Interviewer: The target is a DUF3310 domain-containing protein, possibly just one domain of it.

Target sequence: MTQHNDIVNHPAHYTSCKSGIECIEIAELLPFCLGNCYKYLHRAGLKGDKLTDLKKSLWYARRAYLNDEKLPEKARVRILEVATHQDSQKRDILTQLAQKPIGAFYIYLKSYVSKYEHQ

Starting binder: NNSFNAAALDESNAKKYLENVIKVVKAMRQEGYSDKEILKFHKDHAEDNLEDVSPKKKKQRKLLEELLEAAKKSKSSKELIEKIEKMAEAQ

A model of the two together, with the target as the first chain:
């Protein structure tokens, strides 16, 4: 049931992923804005205010598109694996991040965050 | 320019990481964000990443702590840019 949780070396909110893949193992493969985007998508709902984290991730997704950042294939594969271990909402978001061009992902995420905020 | 985020931070890429932070501050200014919003955004950025970095990575933590202090002490986004530029030059 409980994963090993080494708070000194692996902060809990990034080491509680059920896939066995730590958030940092994916974020470190990503360019600046995509890495921050992924981190806040992962964190959303686990710590702090979920809407705030979703808005931060959306800001970085847009910037990643404007900066023409690319999702490396190794990161894509790992994101898809992590997604299979998430609840349906986070699974859908992470799957879209891994499979869509970043501009299309941005449009998808913008709609999701807007609906979440105005639910 | 797009390869260096806080998760990948080490001694060899510290300057590039800080240059990316500066680019974000400048982009936010260009898009009309207030100084208060920009300073809070980057204070949060530094705090969030300090939570992720191992205590054993002392140099990376020191850099993020300096960024946090710069965000907390700056009175404007222009002052924040100037402080981060000095940090980047020291790398």
């Amino acid at each position: 049931m409980t994963q090993h949780n080494d708070i000194v070396n692996h902060p809990a909110h990034y080491t509680s992923c059920k896939s066995g893949i730590e958030c940092i193992e994916i974020a470190e493969l990503l360019p600046f804005c995509l890495g921050n985007c992924y981190k806040y998508l992962h964190r959303a709902g686990l710590k702090g205010d979920k809407l705030t984290d979703l808005k931060k991730s959306l800001w970085y997704a847009r910037r990643a598109y404007l900066n023409d950042e690319k999702l490396p294939e190794k990161a894509r594969v790992r994101i898809l694996e992590v997604a299979t271990h998430q609840d349906s909402q986070k699974r859908d978001i992470l799957t879209q991040l891994a499979q869509k061009p970043i501009g299309a992902f941005y449009i998808y995420l913008k709609s999701y965050v807007s609906k979440y905020e105005h639910q | 320019n797009n390869s260096f985020n806080a998760a990948a931070l080490d001694e060899s890429n510290a300057k590039k990481y800080l240059e990316n932070v500066i680019k974000v501050v400048k982009a936010m200014r260009q898009e009309g964000y207030s100084d208060k919003e920009i300073l809070k955004f980057h204070k949060d950025h530094a705090e969030d990443n300090l939570e992720d970095v191992s205590p054993k990575k002392k140099k990376q933590r020191k850099l993020l702590e300096e960024l946090l202090e710069a965000a907390k002490k700056s009175k404007s986004s222009k002052e924040l840019i100037e402080k981060i530029e000095k940090m980047a030059e020291a790398q």

Designer: All structures and binding effects here are computational predictions, with no experimental measurements behind them.

Interviewer: The first trial is Ser3Ala, at a binder loop residue that grazes target Leu30, Pro31 and Phe32. True or false: it is predicted to outperform the starting binder.

Designer: False, it would underperform. Alanine brushes target Glu28 and Leu30, and binder Asn2 loses its backbone hydrogen bond to target Phe32. Removing the hydroxyl may unsettle this loop.

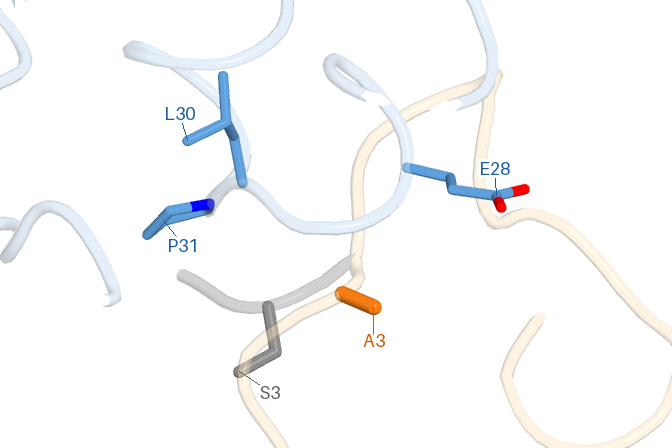
Ser3Ala near target Glu28, Leu30 and Pro31, with the old side chain gray, the new one orange and target residues blue. Here and below, any dashes link polar atoms that lie close in one sampled model; the text counts only contacts that most of the models share.

Interviewer: Binder Glu31, in the first helix, forms salt bridges with target Arg62 and Arg63. Should I expect Glu31Trp to leave binding intact?

Designer: Expect a large change for the worse. The variant cannot be placed reliably on the target. Presumably a bulky, neutral ring is a poor substitute for an acid facing two arginines.

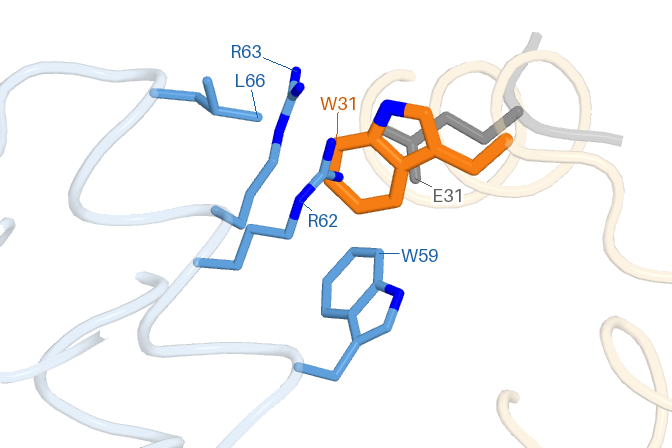
Glu31Trp with target Trp59, Arg62, Arg63 and Leu66.

Interviewer: In the opening loop, binder Asn5 hydrogen-bonds to the backbone of target Ala27 and Leu30 and rests against Phe32. Is Asn5Tyr predicted to bind worse?

Designer: Yes, much worse. Tyrosine lies against target Ile24 and Ala27, but those hydrogen bonds vanish and neighboring contacts rearrange. A small polar group probably fits here better.

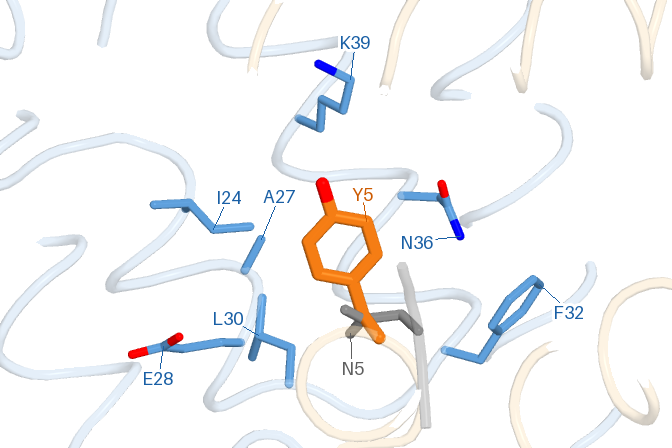
Asn5Tyr with target Ile24, Ala27, Leu30 and Phe32.

Interviewer: Binder Asn49, in the second helix, hydrogen-bonds to target Lys39. Asn49Asp: keep or toss?

Designer: Either, as predicted binding is about the same, so asparagine stays. Aspartate makes a salt bridge with that lysine, but binder Asp44 loses its own to target Lys56. Gains and losses may cancel.

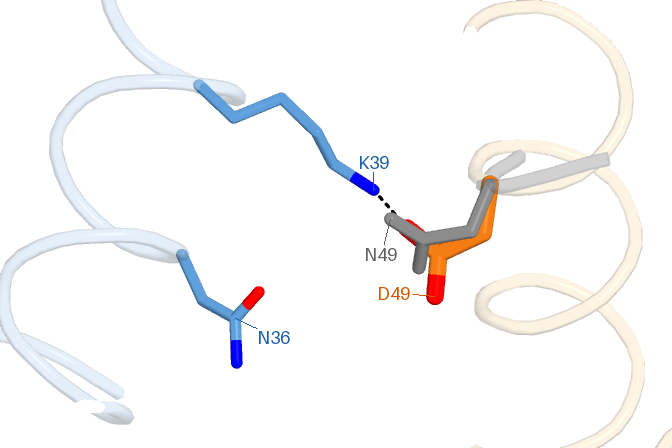
Asn49Asp with target Asn36 and Lys39.

Interviewer: Binder Tyr33, in the loop between those helices, hydrogen-bonds to target Trp59. True or false: Tyr33Phe would outperform the parent sequence.

Designer: False, it is predicted to fall far behind. Phenylalanine sits against the tryptophan but has no hydroxyl to bond with it, which suggests that ring contact alone is insufficient.

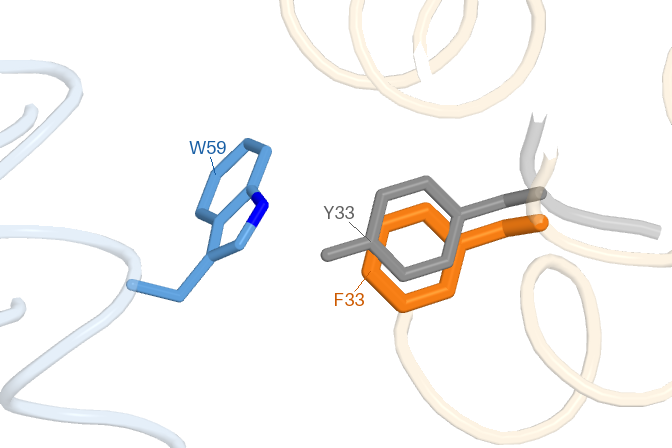
Tyr33Phe with target Trp59.

Interviewer: The binder's own Lys56, in a loop, only skims target Asn9. Should I expect Lys56Gln to change binding?

Designer: Yes, the prediction is far worse. Glutamine has no lasting target contact. Losing so faint a touch hardly explains the drop, though the positive charge might matter.

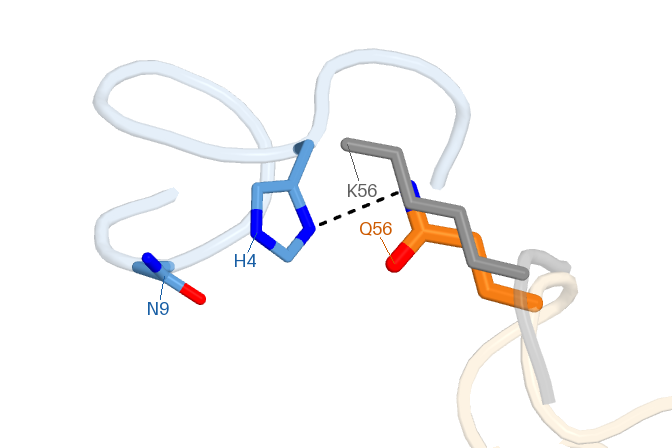
Lys56Gln with target His4 and Asn9.

Interviewer: Binder Asn2 has that backbone hydrogen bond to target Phe32. Is Asn2Val worse?

Designer: Yes, predicted binding falls sharply. Valine loses touch with the target, and binder Asp44's salt bridge goes too. The branched side chain may favor a different loop shape.

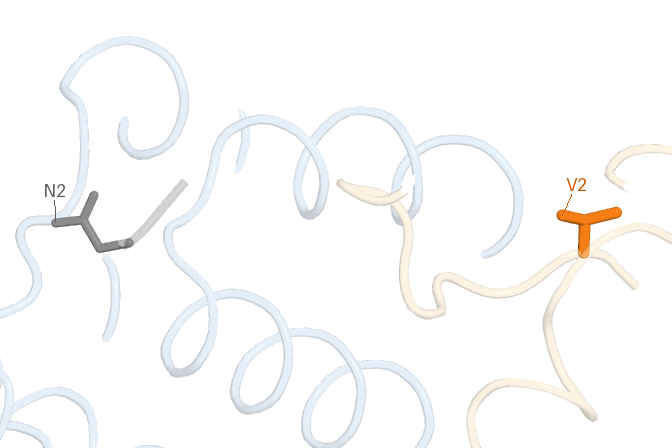
Asn2Val, with the old binder laid onto the new pose.

Interviewer: Nearby, binder Phe4 makes glancing contact with target Phe32. Phe4Tyr: keep or toss?

Designer: Keep; predicted binding improves, and this becomes the parent sequence. Tyrosine touches Phe32 just as lightly, so the contacts don't explain the gain.

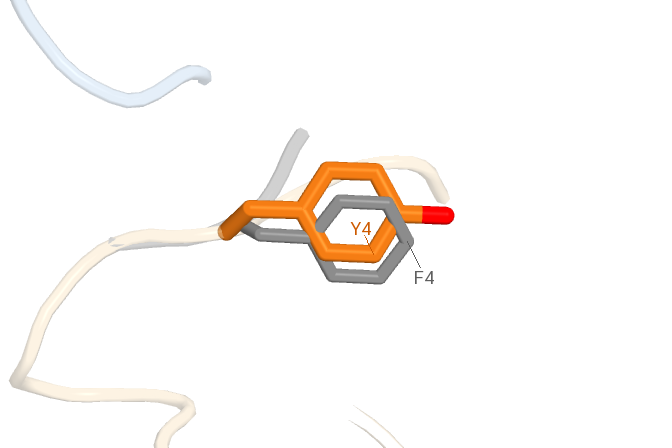
Phe4Tyr, with no target residue close enough to draw.

Interviewer: Binder Asp48, in the second helix, hydrogen-bonds to target Lys39 and Tyr40 and forms salt bridges with Arg43 and Lys56. True or false: Asp48Glu would outperform the parent sequence.

Designer: False, it is predicted to be far weaker. Glutamate retains both bridges but approaches the negative target Asp53, while binder Val21, Tyr33 and Phe41 lose contacts with target aromatics. The extra length probably disturbs the fit.

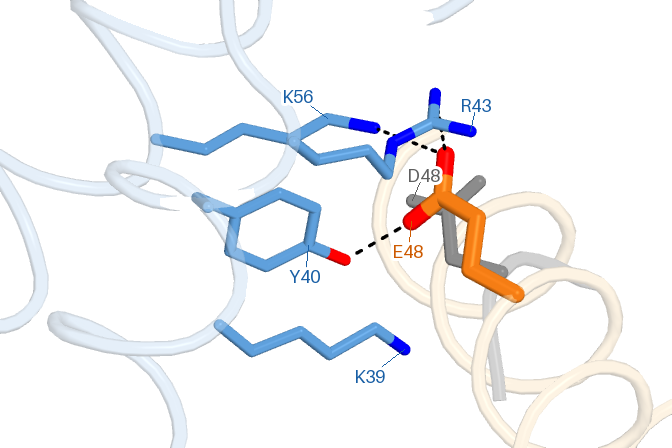
Asp48Glu with target Lys39, Tyr40, Arg43 and Lys56.

Interviewer: Binder Ser3 now grazes target Leu30 and Pro31. Should I expect Ser3Lys to change binding?

Designer: Yes, for the better in the prediction, so it joins Phe4Tyr in the parent sequence. Lysine holds no steady contact, but the pose shifts: binder Asn5 and Ala7 gain backbone hydrogen bonds to target Phe32 and Leu30, respectively. The benefit seems indirect, through the loop's placement.

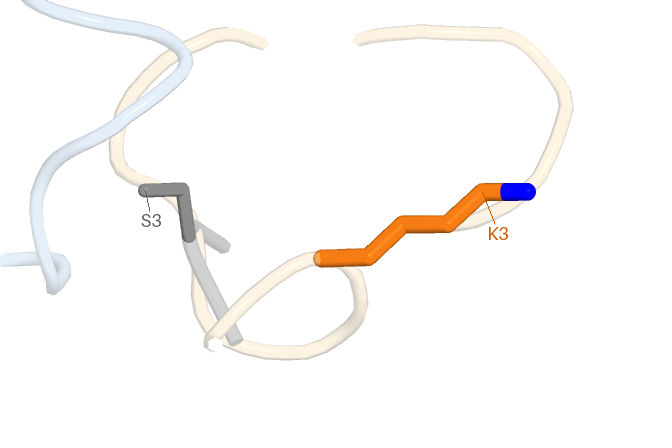
Ser3Lys, with the old binder laid onto the new pose.

Interviewer: Binder Asp48 still engages target Tyr40, Arg43 and Lys56. Is Asp48Ser predicted to be worse?

Designer: Yes, by a wide margin. Serine hydrogen-bonds to target Lys39 and Arg43, but both salt bridges disappear. Neutral hydrogen bonds apparently cannot replace a well-placed charge.

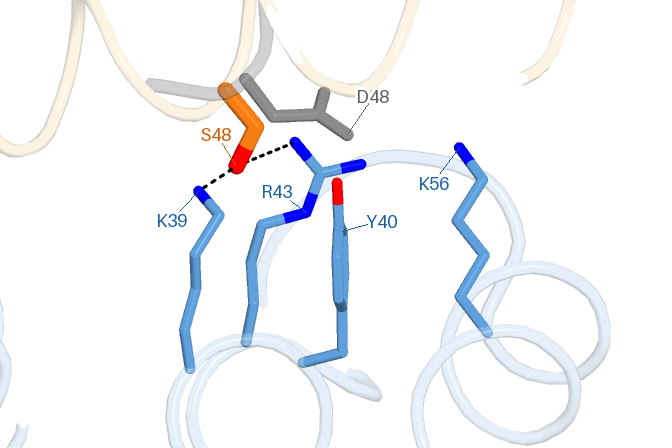
Asp48Ser with target Lys39, Tyr40, Arg43 and Lys56.

Interviewer: Binder Val21, in the first helix, nestles against target Phe32. Val21Thr: keep or toss?

Designer: Toss; predicted binding worsens. Threonine hardly reaches the ring. It swaps a methyl for a hydroxyl, which likely suits this greasy surface less well.

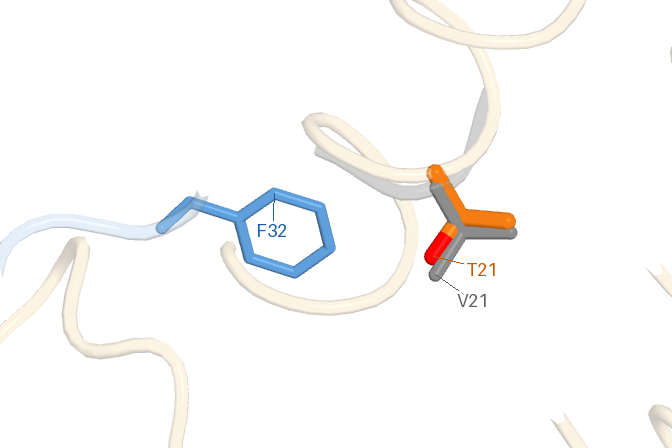
Val21Thr with target Phe32.

Interviewer: Binder Asp52, in the second helix, has a backbone hydrogen bond and close contact with target Tyr14, plus a salt bridge to Lys39. True or false: Asp52Met would outperform the parent sequence.

Designer: False, it is expected to underperform. Methionine lies against target Tyr14, Ile24 and Lys39, but the polar bonds go, as do the opening loop's new backbone bonds. Hydrophobic contact seemingly cannot compensate.

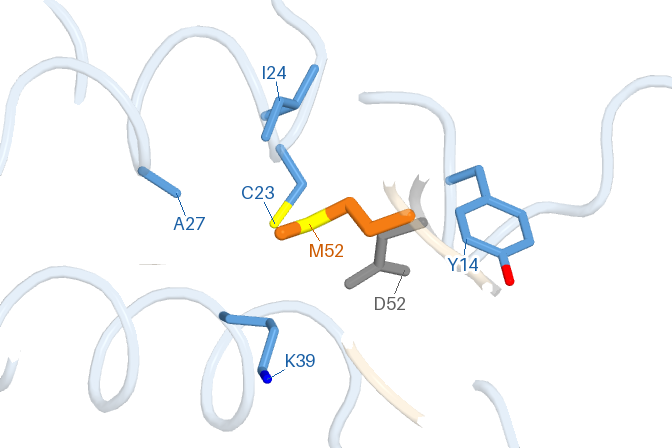
Asp52Met with target Tyr14, Ile24 and Lys39.

Interviewer: Binder Asn1 has no stable contact with the target. Should I expect Asn1Gln to leave binding intact?

Designer: No, expect it to become much worse. Glutamine makes no stable contact either, yet the pose moves and binder Asn5 and Ala7 lose their backbone-to-backbone bonds. Why one extra carbon does this is unclear.

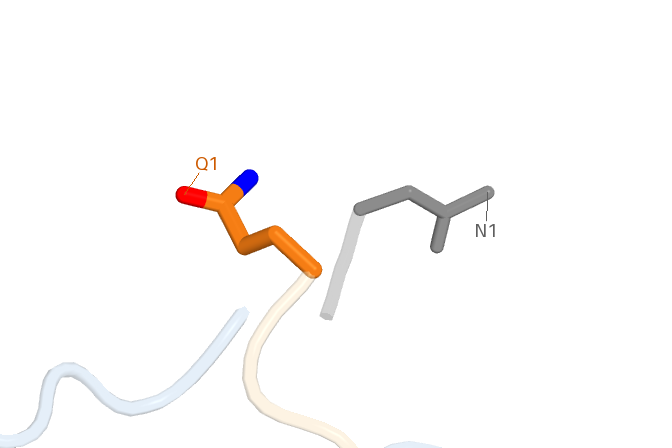
Asn1Gln, with the old binder laid onto the new pose.

Interviewer: Binder Asn5 now bonds backbone to backbone with target Phe32. Is Asn5Leu worse?

Designer: Yes, it is modelled as far worse. The pose shifts, leucine merely brushes target Leu30, Pro31 and Phe32, and binder Ala7 loses its hold. As with tyrosine, a larger, greasier residue seems to misplace the loop.

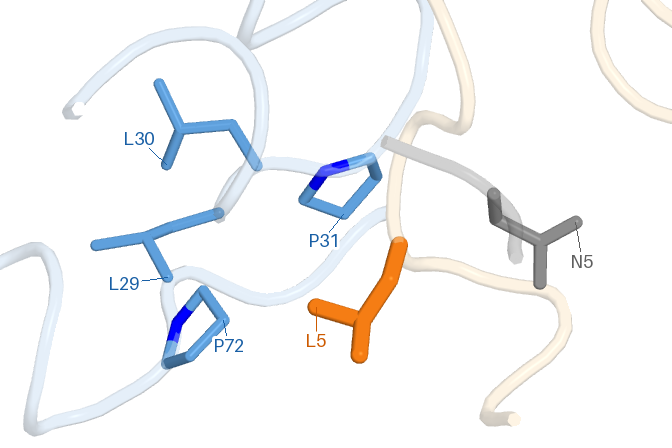
Asn5Leu near target Leu30 and Pro31, with the old binder laid onto the new pose.

Interviewer: Back at binder Asp52, which engages target Tyr14 and Lys39, consider Asp52Glu. Keep or toss?

Designer: Either; predicted binding is about level, and aspartate stays. Glutamate only skims target Cys23, Lys39 and Arg43. Given methionine's result, negative charge near these basic residues may matter more than the exact bonds.

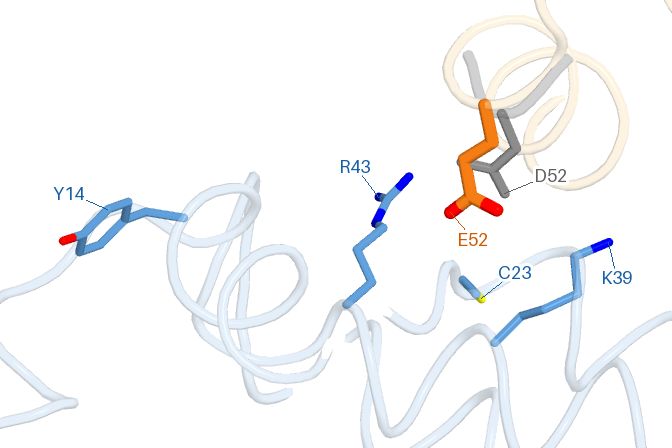
Asp52Glu with target Tyr14, Cys23, Lys39 and Arg43.

Interviewer: Take binder Asp48 again, bonded to target Tyr40, Arg43 and Lys56. True or false: Asp48Val would outperform the parent sequence.

Designer: False, it is predicted to do far worse. Valine rests against target Tyr40 and Arg43 without any polar bonds. Together with glutamate and serine, this suggests the site needs both aspartate's charge and its short reach.

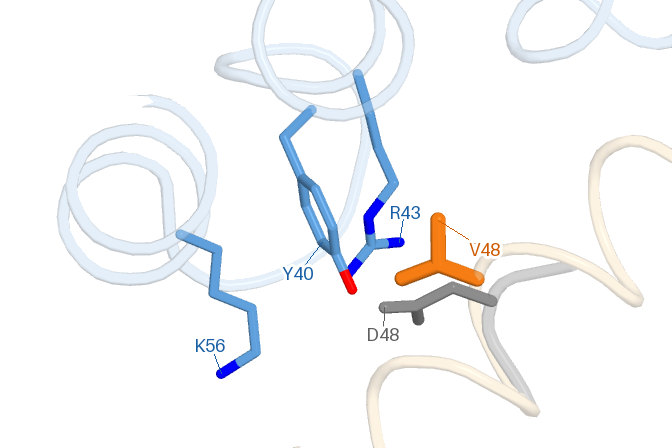
Asp48Val with target Tyr40, Arg43 and Lys56.

Interviewer: Which design comes out best overall?

Designer: Ser3Lys/Phe4Tyr, which is predicted to bind better than the starting design, with a confidently modelled interface.

Final sequence: NNKYNAAALDESNAKKYLENVIKVVKAMRQEGYSDKEILKFHKDHAEDNLEDVSPKKKKQRKLLEELLEAAKKSKSSKELIEKIEKMAEAQ

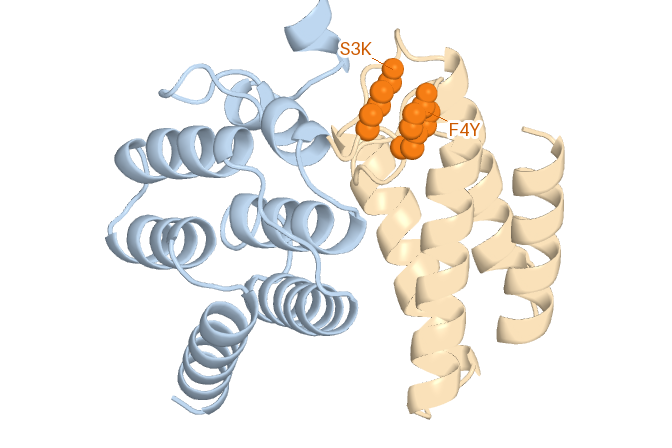
The final complex, with the target pale blue, the binder pale orange and the Ser3Lys/Phe4Tyr side chains as orange spheres.

Interviewer: What does this target want from a binder?

Designer: The predictions favor acids facing its basic residues: binder Glu31 at target Arg62 and Arg63, and specifically aspartate at binder position 48, at target Arg43 and Lys56. Near target Lys39, binder position 52 accepts either acid, and position 49 takes asparagine or aspartate.

They also favor nonpolar cover for target Phe32 and Trp59, from binder Val21 and the untested Val24, Met28 and Phe41, with binder Tyr33's hydroxyl bonding to the tryptophan. The opening loop does best with lysine at 3, tyrosine at 4 and asparagines at 1, 2 and 5, an arrangement in which its backbone pairs with the target's.

They disfavor trading the acids for neutral side chains, adding bulk at binder position 5 or polarity at 21, and assuming that residues with little contact, such as binder Asn1 and Lys56, are free to change.